The target is small ubiquitin-related modifier (SUMO) from Lophotrochozoa.

Target sequence: MTDKETKDVKPNTDHVNLRVSNQDGSSVTFKIKKHASLKKLMNAYCAREGIDMNAVKFRFDGVPLNPEDTAADLNMEDDDTIDVFQNQTGGGLVEAC

Starting minibinder sequence: NNNLSNVSKKDIEEIFDKLVEVLDEVYEYLQELKRQGHPKYRILRRAFRRIKDAIDVVPLPDSKRERRRIYDILRNHLRTARALRDIARELAN

Modelled complex:
């Protein structure tokens, strides 16, 4: 049964696209289930970037993210941005030290 | 050779949405197998859960090469999910 024979793809309302931006201006977008813990996003970002999760902090709208929060808990919407900051002792001074 | 040269973020979104649709169908059949107490329920549920967990977080990268890798991973999941749906549907009937 081919209705319209179109490419009308049902919007996926269970997931949201979130951008993760670091202090250098680089960003990566992730598609994440709204009810998945944001710890999963933090882990995916850190694994991709090769950094220790303990070496960074994540913030949304200037407020620290709780790893147990979800995008649904915080009412995040598509293209919302999570900011990543390196800790002063762990991140941005590795080469300088 | 060069038959899938450029995978866009939209292509990833589209195959992802298809995968989710198939997984929703699998879930419905699994609920029926659970109601029946079907002996294959747990192994099929495990396969379903593995796919669901694999797509809780999916990167949408700017790199063309990386987008192709993500797309291929989702295409393989879609193949597995379709096979799982067909098996679960047949067993539920």
């Amino acid at each position: 049964m081919t209705d319209k024979e179109t490419k009308d793809v049902k919007p996926n309302t269970d997931h949201v696209n979130l951008r993760v931006s670091n202090q250098d201006g680089s960003s990566v977008t992730f598609k994440i289930k709204k009810h998945a813990s944001l710890k999963k996003l933090m882990n995916a970002y850190c694994a991709r970037e090769g950094i220790d999760m303990n070496a960074v902090k994540f913030r949304f709208d200037g407020v620290p993210l709780n790893p147990e929060d979800t995008a649904a808990d915080l009412n995040m919407e598509d293209d919302d941005t999570i900011d990543v900051f390196q800790n002063q002792t762990g991140g941005g001074l590795v080469e300088a030290c | 050779n060069n038959n899938l040269s450029n995978v866009s973020k939209k292509d990833i979104e589209e195959i992802f949405d298809k995968l989710v649709e198939v997984l929703d169908e699998v879930y419905e059949y699994l609920q029926e197998l659970k109601r029946q107490g079907h002996p294959k329920y747990r192994i099929l549920r495990r396969a379903f859960r593995r796919i669901k967990d694999a797509i809780d977080v999916v990167p949408l990268p700017d790199s063309k090469r990386e987008r192709r890798r993500i797309y291929d991973i989702l295409r393989n999941h879609l193949r597995t999910a379709r096979a799982l749906r067909d098996i679960a549907r047949e067993l539920a009937n």

Every structure and binding outcome described here is computed, and none is measured.

Trial 1 applies V20I, V57K, P59G and E66H to the starting design, the initial reference. These mutations are predicted to destabilize the complex greatly, leaving no reliable binding mode. In the reference, the binder's strand residue Val57 packs against target Phe30, Ile32, Lys40 and Leu41, and Pro59 rests on Phe30. Lysine probably suits this largely hydrophobic site poorly, although Glu66 also gives up the charge that pairs with target Arg48.

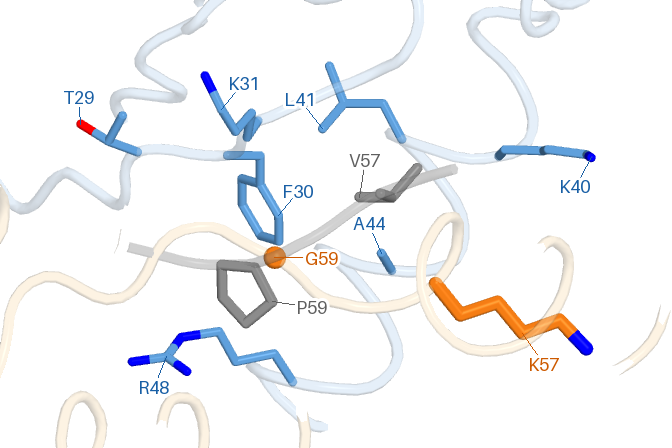
V57K and P59G are overlaid on the reference pose near target Phe30, Lys40 and Leu41, with old side chains gray, new ones orange and target residues blue. Here and below, any dashes link polar atoms that lie close in one sampled model; the text goes by what most predictions agree on, which may be fewer bonds.

Trial 2 combines V20K, D56Y and P61T. Strong destabilization is predicted, and the binder cannot be placed with confidence. Its loop residue Asp56 normally forms salt bridges with target Lys33 and Lys40, which tyrosine cannot do. Lysine at position 20, beside target Asn12, may also contribute.

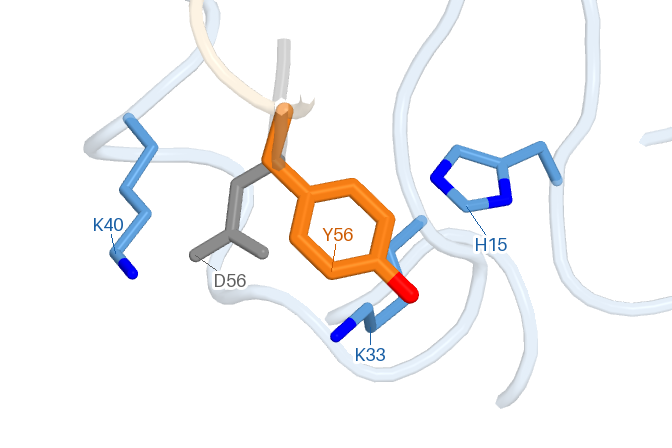
D56Y is overlaid on the reference pose beside target His15, Lys33 and Lys40.

Trial 3, with E13K, V57T and E66D, is predicted to destabilize the complex severely, again without a dependable pose. Binder Glu13, on helix 1, hydrogen-bonds to target Asn17 and pairs with Lys31, so reversing its charge likely creates repulsion. Threonine also brings a hydroxyl into the hydrophobic site of Val57, and aspartate shortens the reach toward target Arg48.

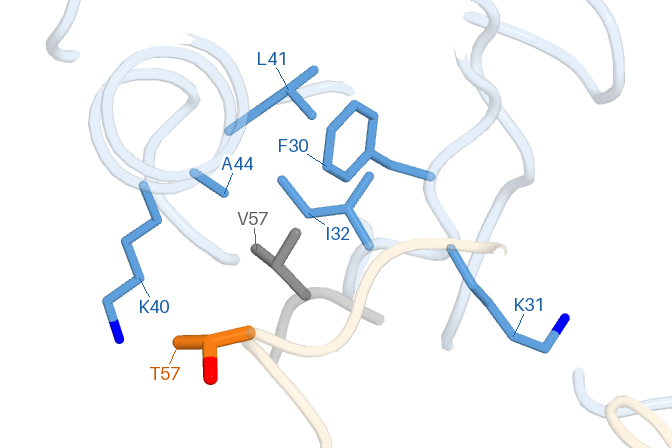
V57T is overlaid on the reference pose among target Phe30, Ile32, Lys40 and Leu41.

Trial 4 makes the single mutation K52M, which is predicted to stabilize the complex. Lys52, on the binder's helix 2, sits close to the likewise positive target Lys33, whereas neutral methionine only grazes it. Relief of repulsion is the likely explanation, and binder Asp56 gains packing against target Ala36. This variant becomes the reference.

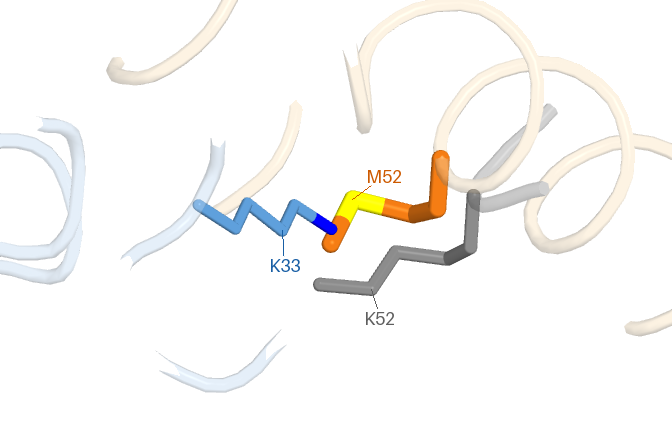
K52M is shown beside target Lys33.

Trial 5 introduces M52L, D53E, D56S and E66H. The prediction is a large destabilization with no well-defined pose. Serine cannot keep the salt bridges from binder Asp56 to target Lys33 and Lys40, and histidine is a poor substitute for Glu66 opposite target Arg48. Those losses seem likelier causes than the two conservative substitutions.

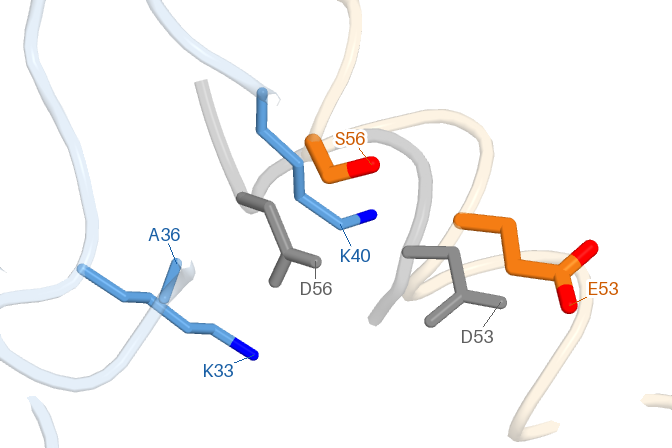
D56S and D53E are overlaid on the reference pose near target Lys33, Ala36 and Lys40.

Trial 6 alters helix 1 with F16Y, K18R, V20M and E21D, together predicted to stabilize the complex. Tyr16 keeps phenylalanine's packing on target His15 and Lys31 and adds a hydrogen bond to His15. The longer Met20 reaches target Pro11 as well as Asn12. Asp21 brushes Asn12, while Arg18 makes no lasting contact. The gain cannot be assigned to one mutation, and all four enter the reference.

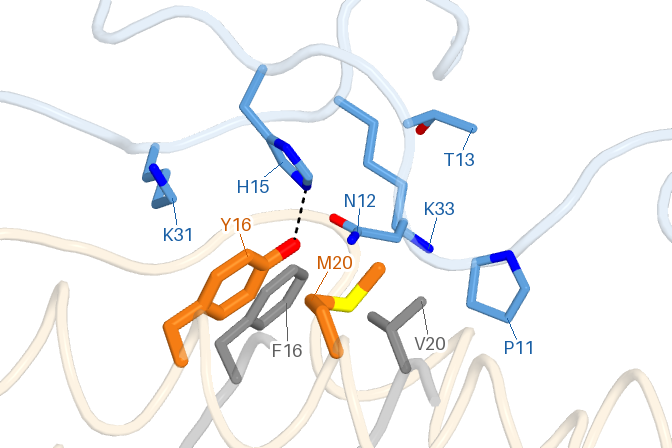
F16Y and V20M are shown with target Pro11, Asn12, His15 and Lys31.

Trial 7 tests D24W, E28Y, P59L and E66D. The complex is predicted to be greatly destabilized, and its arrangement becomes uncertain. Binder Asp24 and Glu28 lightly touch the target loop from Lys10 to Asn12, where large aromatic rings may not fit. Changing Pro59 against target Phe30, or shortening Glu66, could equally be responsible.

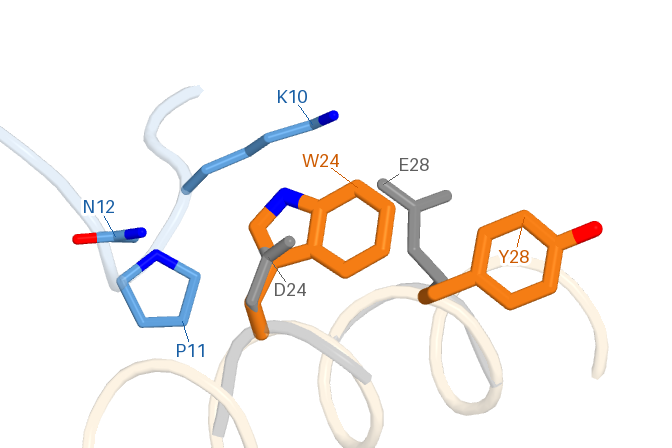
D24W and E28Y are overlaid on the reference pose beside target Lys10, Pro11 and Asn12.

Trial 8 brings together E28A, R45E, F48S and M52T, and destabilization is predicted. In the reference, Phe48 and Met52 of the binder's helix 2 both pack on target Pro11, but their smaller, polar replacements do not. The binder shifts, and its Met20 and Tyr27 lose packing on the same loop. This suggests that the proline ring needs hydrophobic cover.

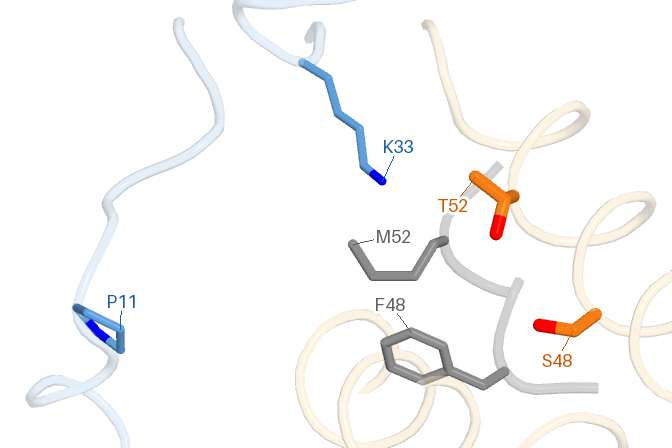
M52T and F48S are shown with target Pro11 and Lys33.

Trial 9, D72L alone, is predicted to destabilize the complex. Neither side chain at this helix 3 position contacts the target consistently, and binder Asp24 even gains a hydrogen bond to the backbone of target Asn12. The contacts do not explain the result.

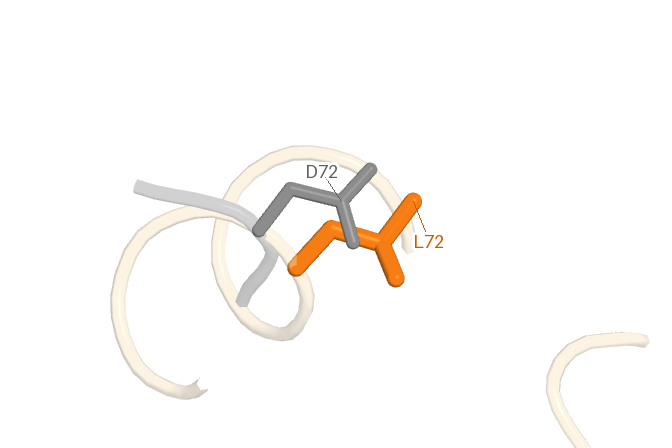
D72L is shown with no target residue near enough to draw.

Trial 10 makes only Y16S, and a large destabilization is predicted. Serine loses tyrosine's hydrogen bond to target His15 and its packing on His15 and Lys31, while binder Glu13 loses its salt bridge to Lys31. A hydroxyl alone is apparently not enough here: the ring likely provides both reach and contact surface.

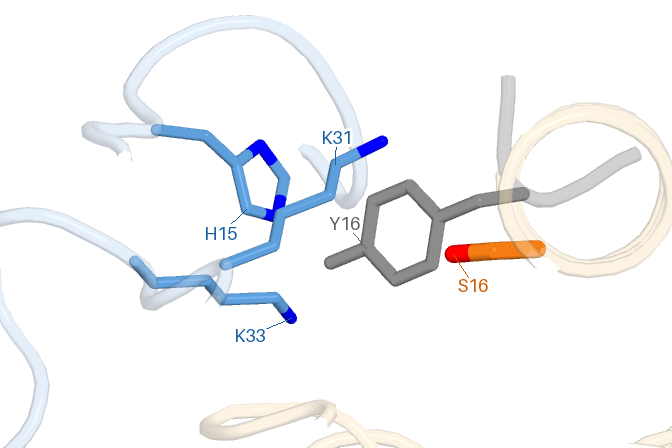
Y16S is shown beside target His15, Lys31 and Lys33.

Trial 11 combines L23I, E28M, M52S and P61W, which are predicted to destabilize the complex strongly. Ser52 gains hydrogen bonds to target Lys33, and Trp61 packs on target Val28 and Arg48. However, binder positions 20, 23 and 52 all stop packing on target Pro11, a loss that seems to outweigh the new contacts.

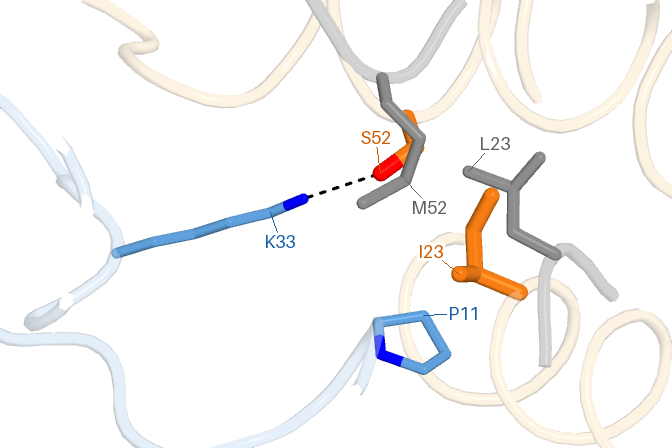
M52S and L23I are shown with target Pro11 and Lys33.

In trial 12, E28S, R45K, F48M and V58Y are predicted to destabilize the complex substantially. Met48 only skims target Val9 and Pro11, where phenylalanine packed on Pro11. Tyr58 retains the strand's backbone hydrogen bond to target Lys31 and packs on that residue, but binder Tyr16 no longer does. The two tyrosines may compete for one surface.

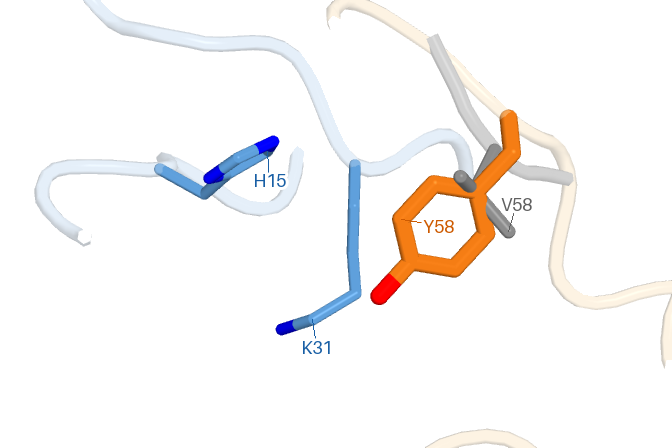
V58Y is shown beside target His15 and Lys31.

Trial 13 introduces E28D, I55N and A83E, and the prediction is stabilization. Asp28 grazes target Lys10 as glutamate did, Asn55 comes lightly against target Lys33, and Glu83 makes no persistent contact. The clearer changes lie elsewhere: binder Asp24 packs on target Pro11, and both Asp24 and the Met20 backbone gain hydrogen bonds to target Asn12. Helix 1 may be better seated, though no single mutation can be credited. This variant becomes the reference.

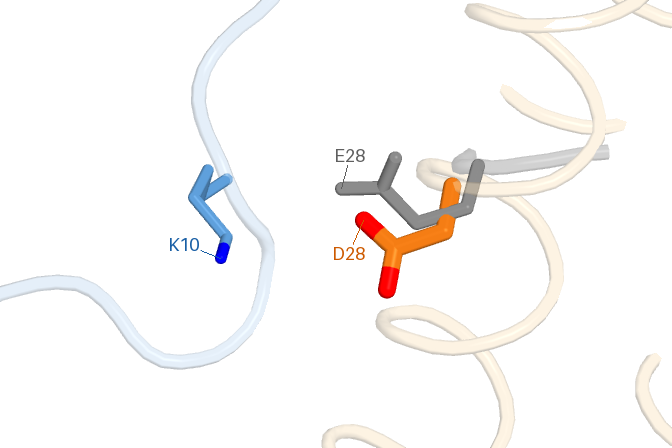
E28D is shown beside target Lys10.

Trial 14 applies Y27D, K34E and E66Q, with severe destabilization predicted. Asp27 loses tyrosine's packing on target Lys10 and Pro11, and reversing the charge of binder Lys34 removes a salt bridge to target Glu5. Gln66 holds target Arg48 by a hydrogen bond in place of a salt bridge. Binder Met20 and Asp21 also release target Asn12, suggesting that helix 1 loosens.

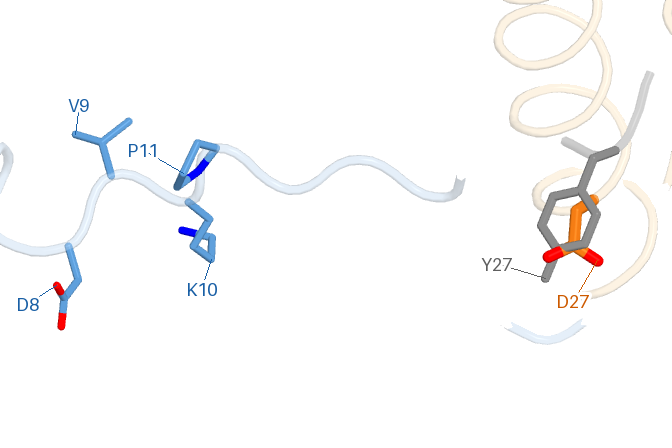
Y27D is shown near target Asp8, Val9, Lys10 and Pro11.

Trial 15 tries D24H, K34Y, R49A and P59T. These are predicted to destabilize the complex greatly. His24 keeps none of aspartate's packing or hydrogen bonds at target Pro11 and Asn12, and Tyr34 gives up the pairing with target Glu5. Because Thr59 still packs on target Phe30, the damage probably centers on helix 1.

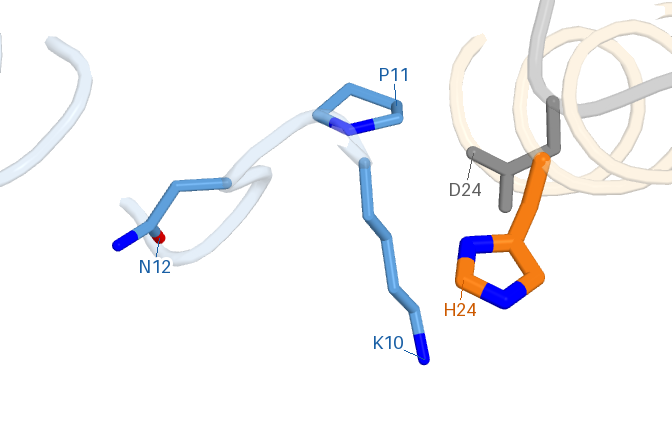
D24H is shown beside target Lys10, Pro11 and Asn12.

Trial 16 makes Y27N, R45Q, D56N and V58T, and the complex is predicted to be strongly destabilized. Asn56 still packs on target Lys40 but lacks the charge for salt bridges to it and Lys33. Gln45 loses arginine's salt bridge to target Asp8, Asn27 leaves target Pro11, and the binder shifts. Thr58 preserves the backbone bond to target Lys31, so the other three mutations are likelier causes.

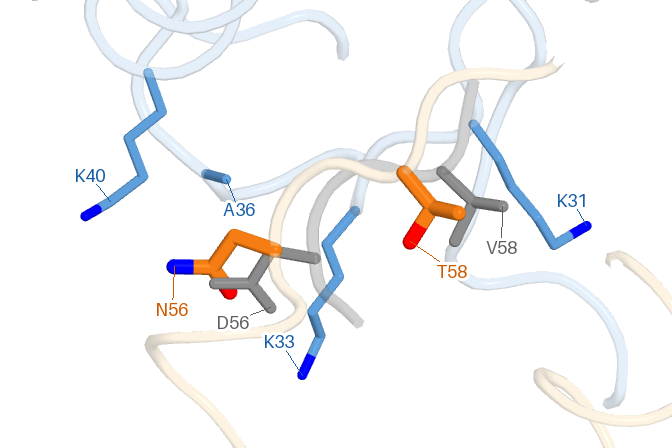
D56N and V58T are shown near target Lys31, Lys33, Ala36 and Lys40.

The best design is the reference from trial 13, carrying F16Y, K18R, V20M, E21D, E28D, K52M, I55N and A83E. Its modeled interface is confident, and it is predicted to form a far more stable complex than the starting design.

Final sequence: NNNLSNVSKKDIEEIYDRLMDVLDEVYDYLQELKRQGHPKYRILRRAFRRIMDANDVVPLPDSKRERRRIYDILRNHLRTARELRDIARELAN

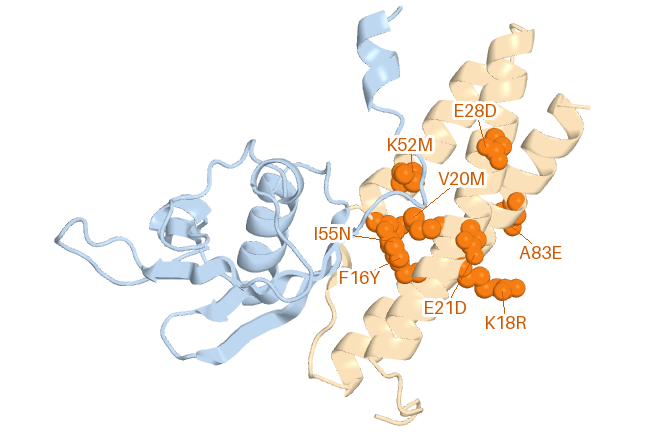
The final complex shows the target in pale blue and the binder in pale orange, with side chains that differ from the start as orange spheres.

For this target, the predictions favor a binder strand whose backbone pairs with target Thr29 and Lys31 through positions 60 and 58, with hydrophobic Val57 against target Phe30, Ile32 and Leu41, and Pro59 on Phe30. They favor an aromatic side chain at binder position 16, with tyrosine able to hydrogen-bond to target His15. Target Pro11 is best covered by the binder's Met20, Leu23, Tyr27, Phe48 and Met52, while aspartates at 21 and 24 bond to the adjacent target Asn12.

The favored charges are complementary: acidic binder residues at 13, 56 and 66 face target Lys31, the Lys33 and Lys40 pair, and Arg48, respectively, while basic ones at 34 and 45 face target Glu5 and Asp8. The predictions disfavor lysine at 52, serine at 16, weakened packing around target Pro11, polar residues at 57 and loss of these charge pairs. Only the first two rest on single mutations, and the others are inferred from mutations made together.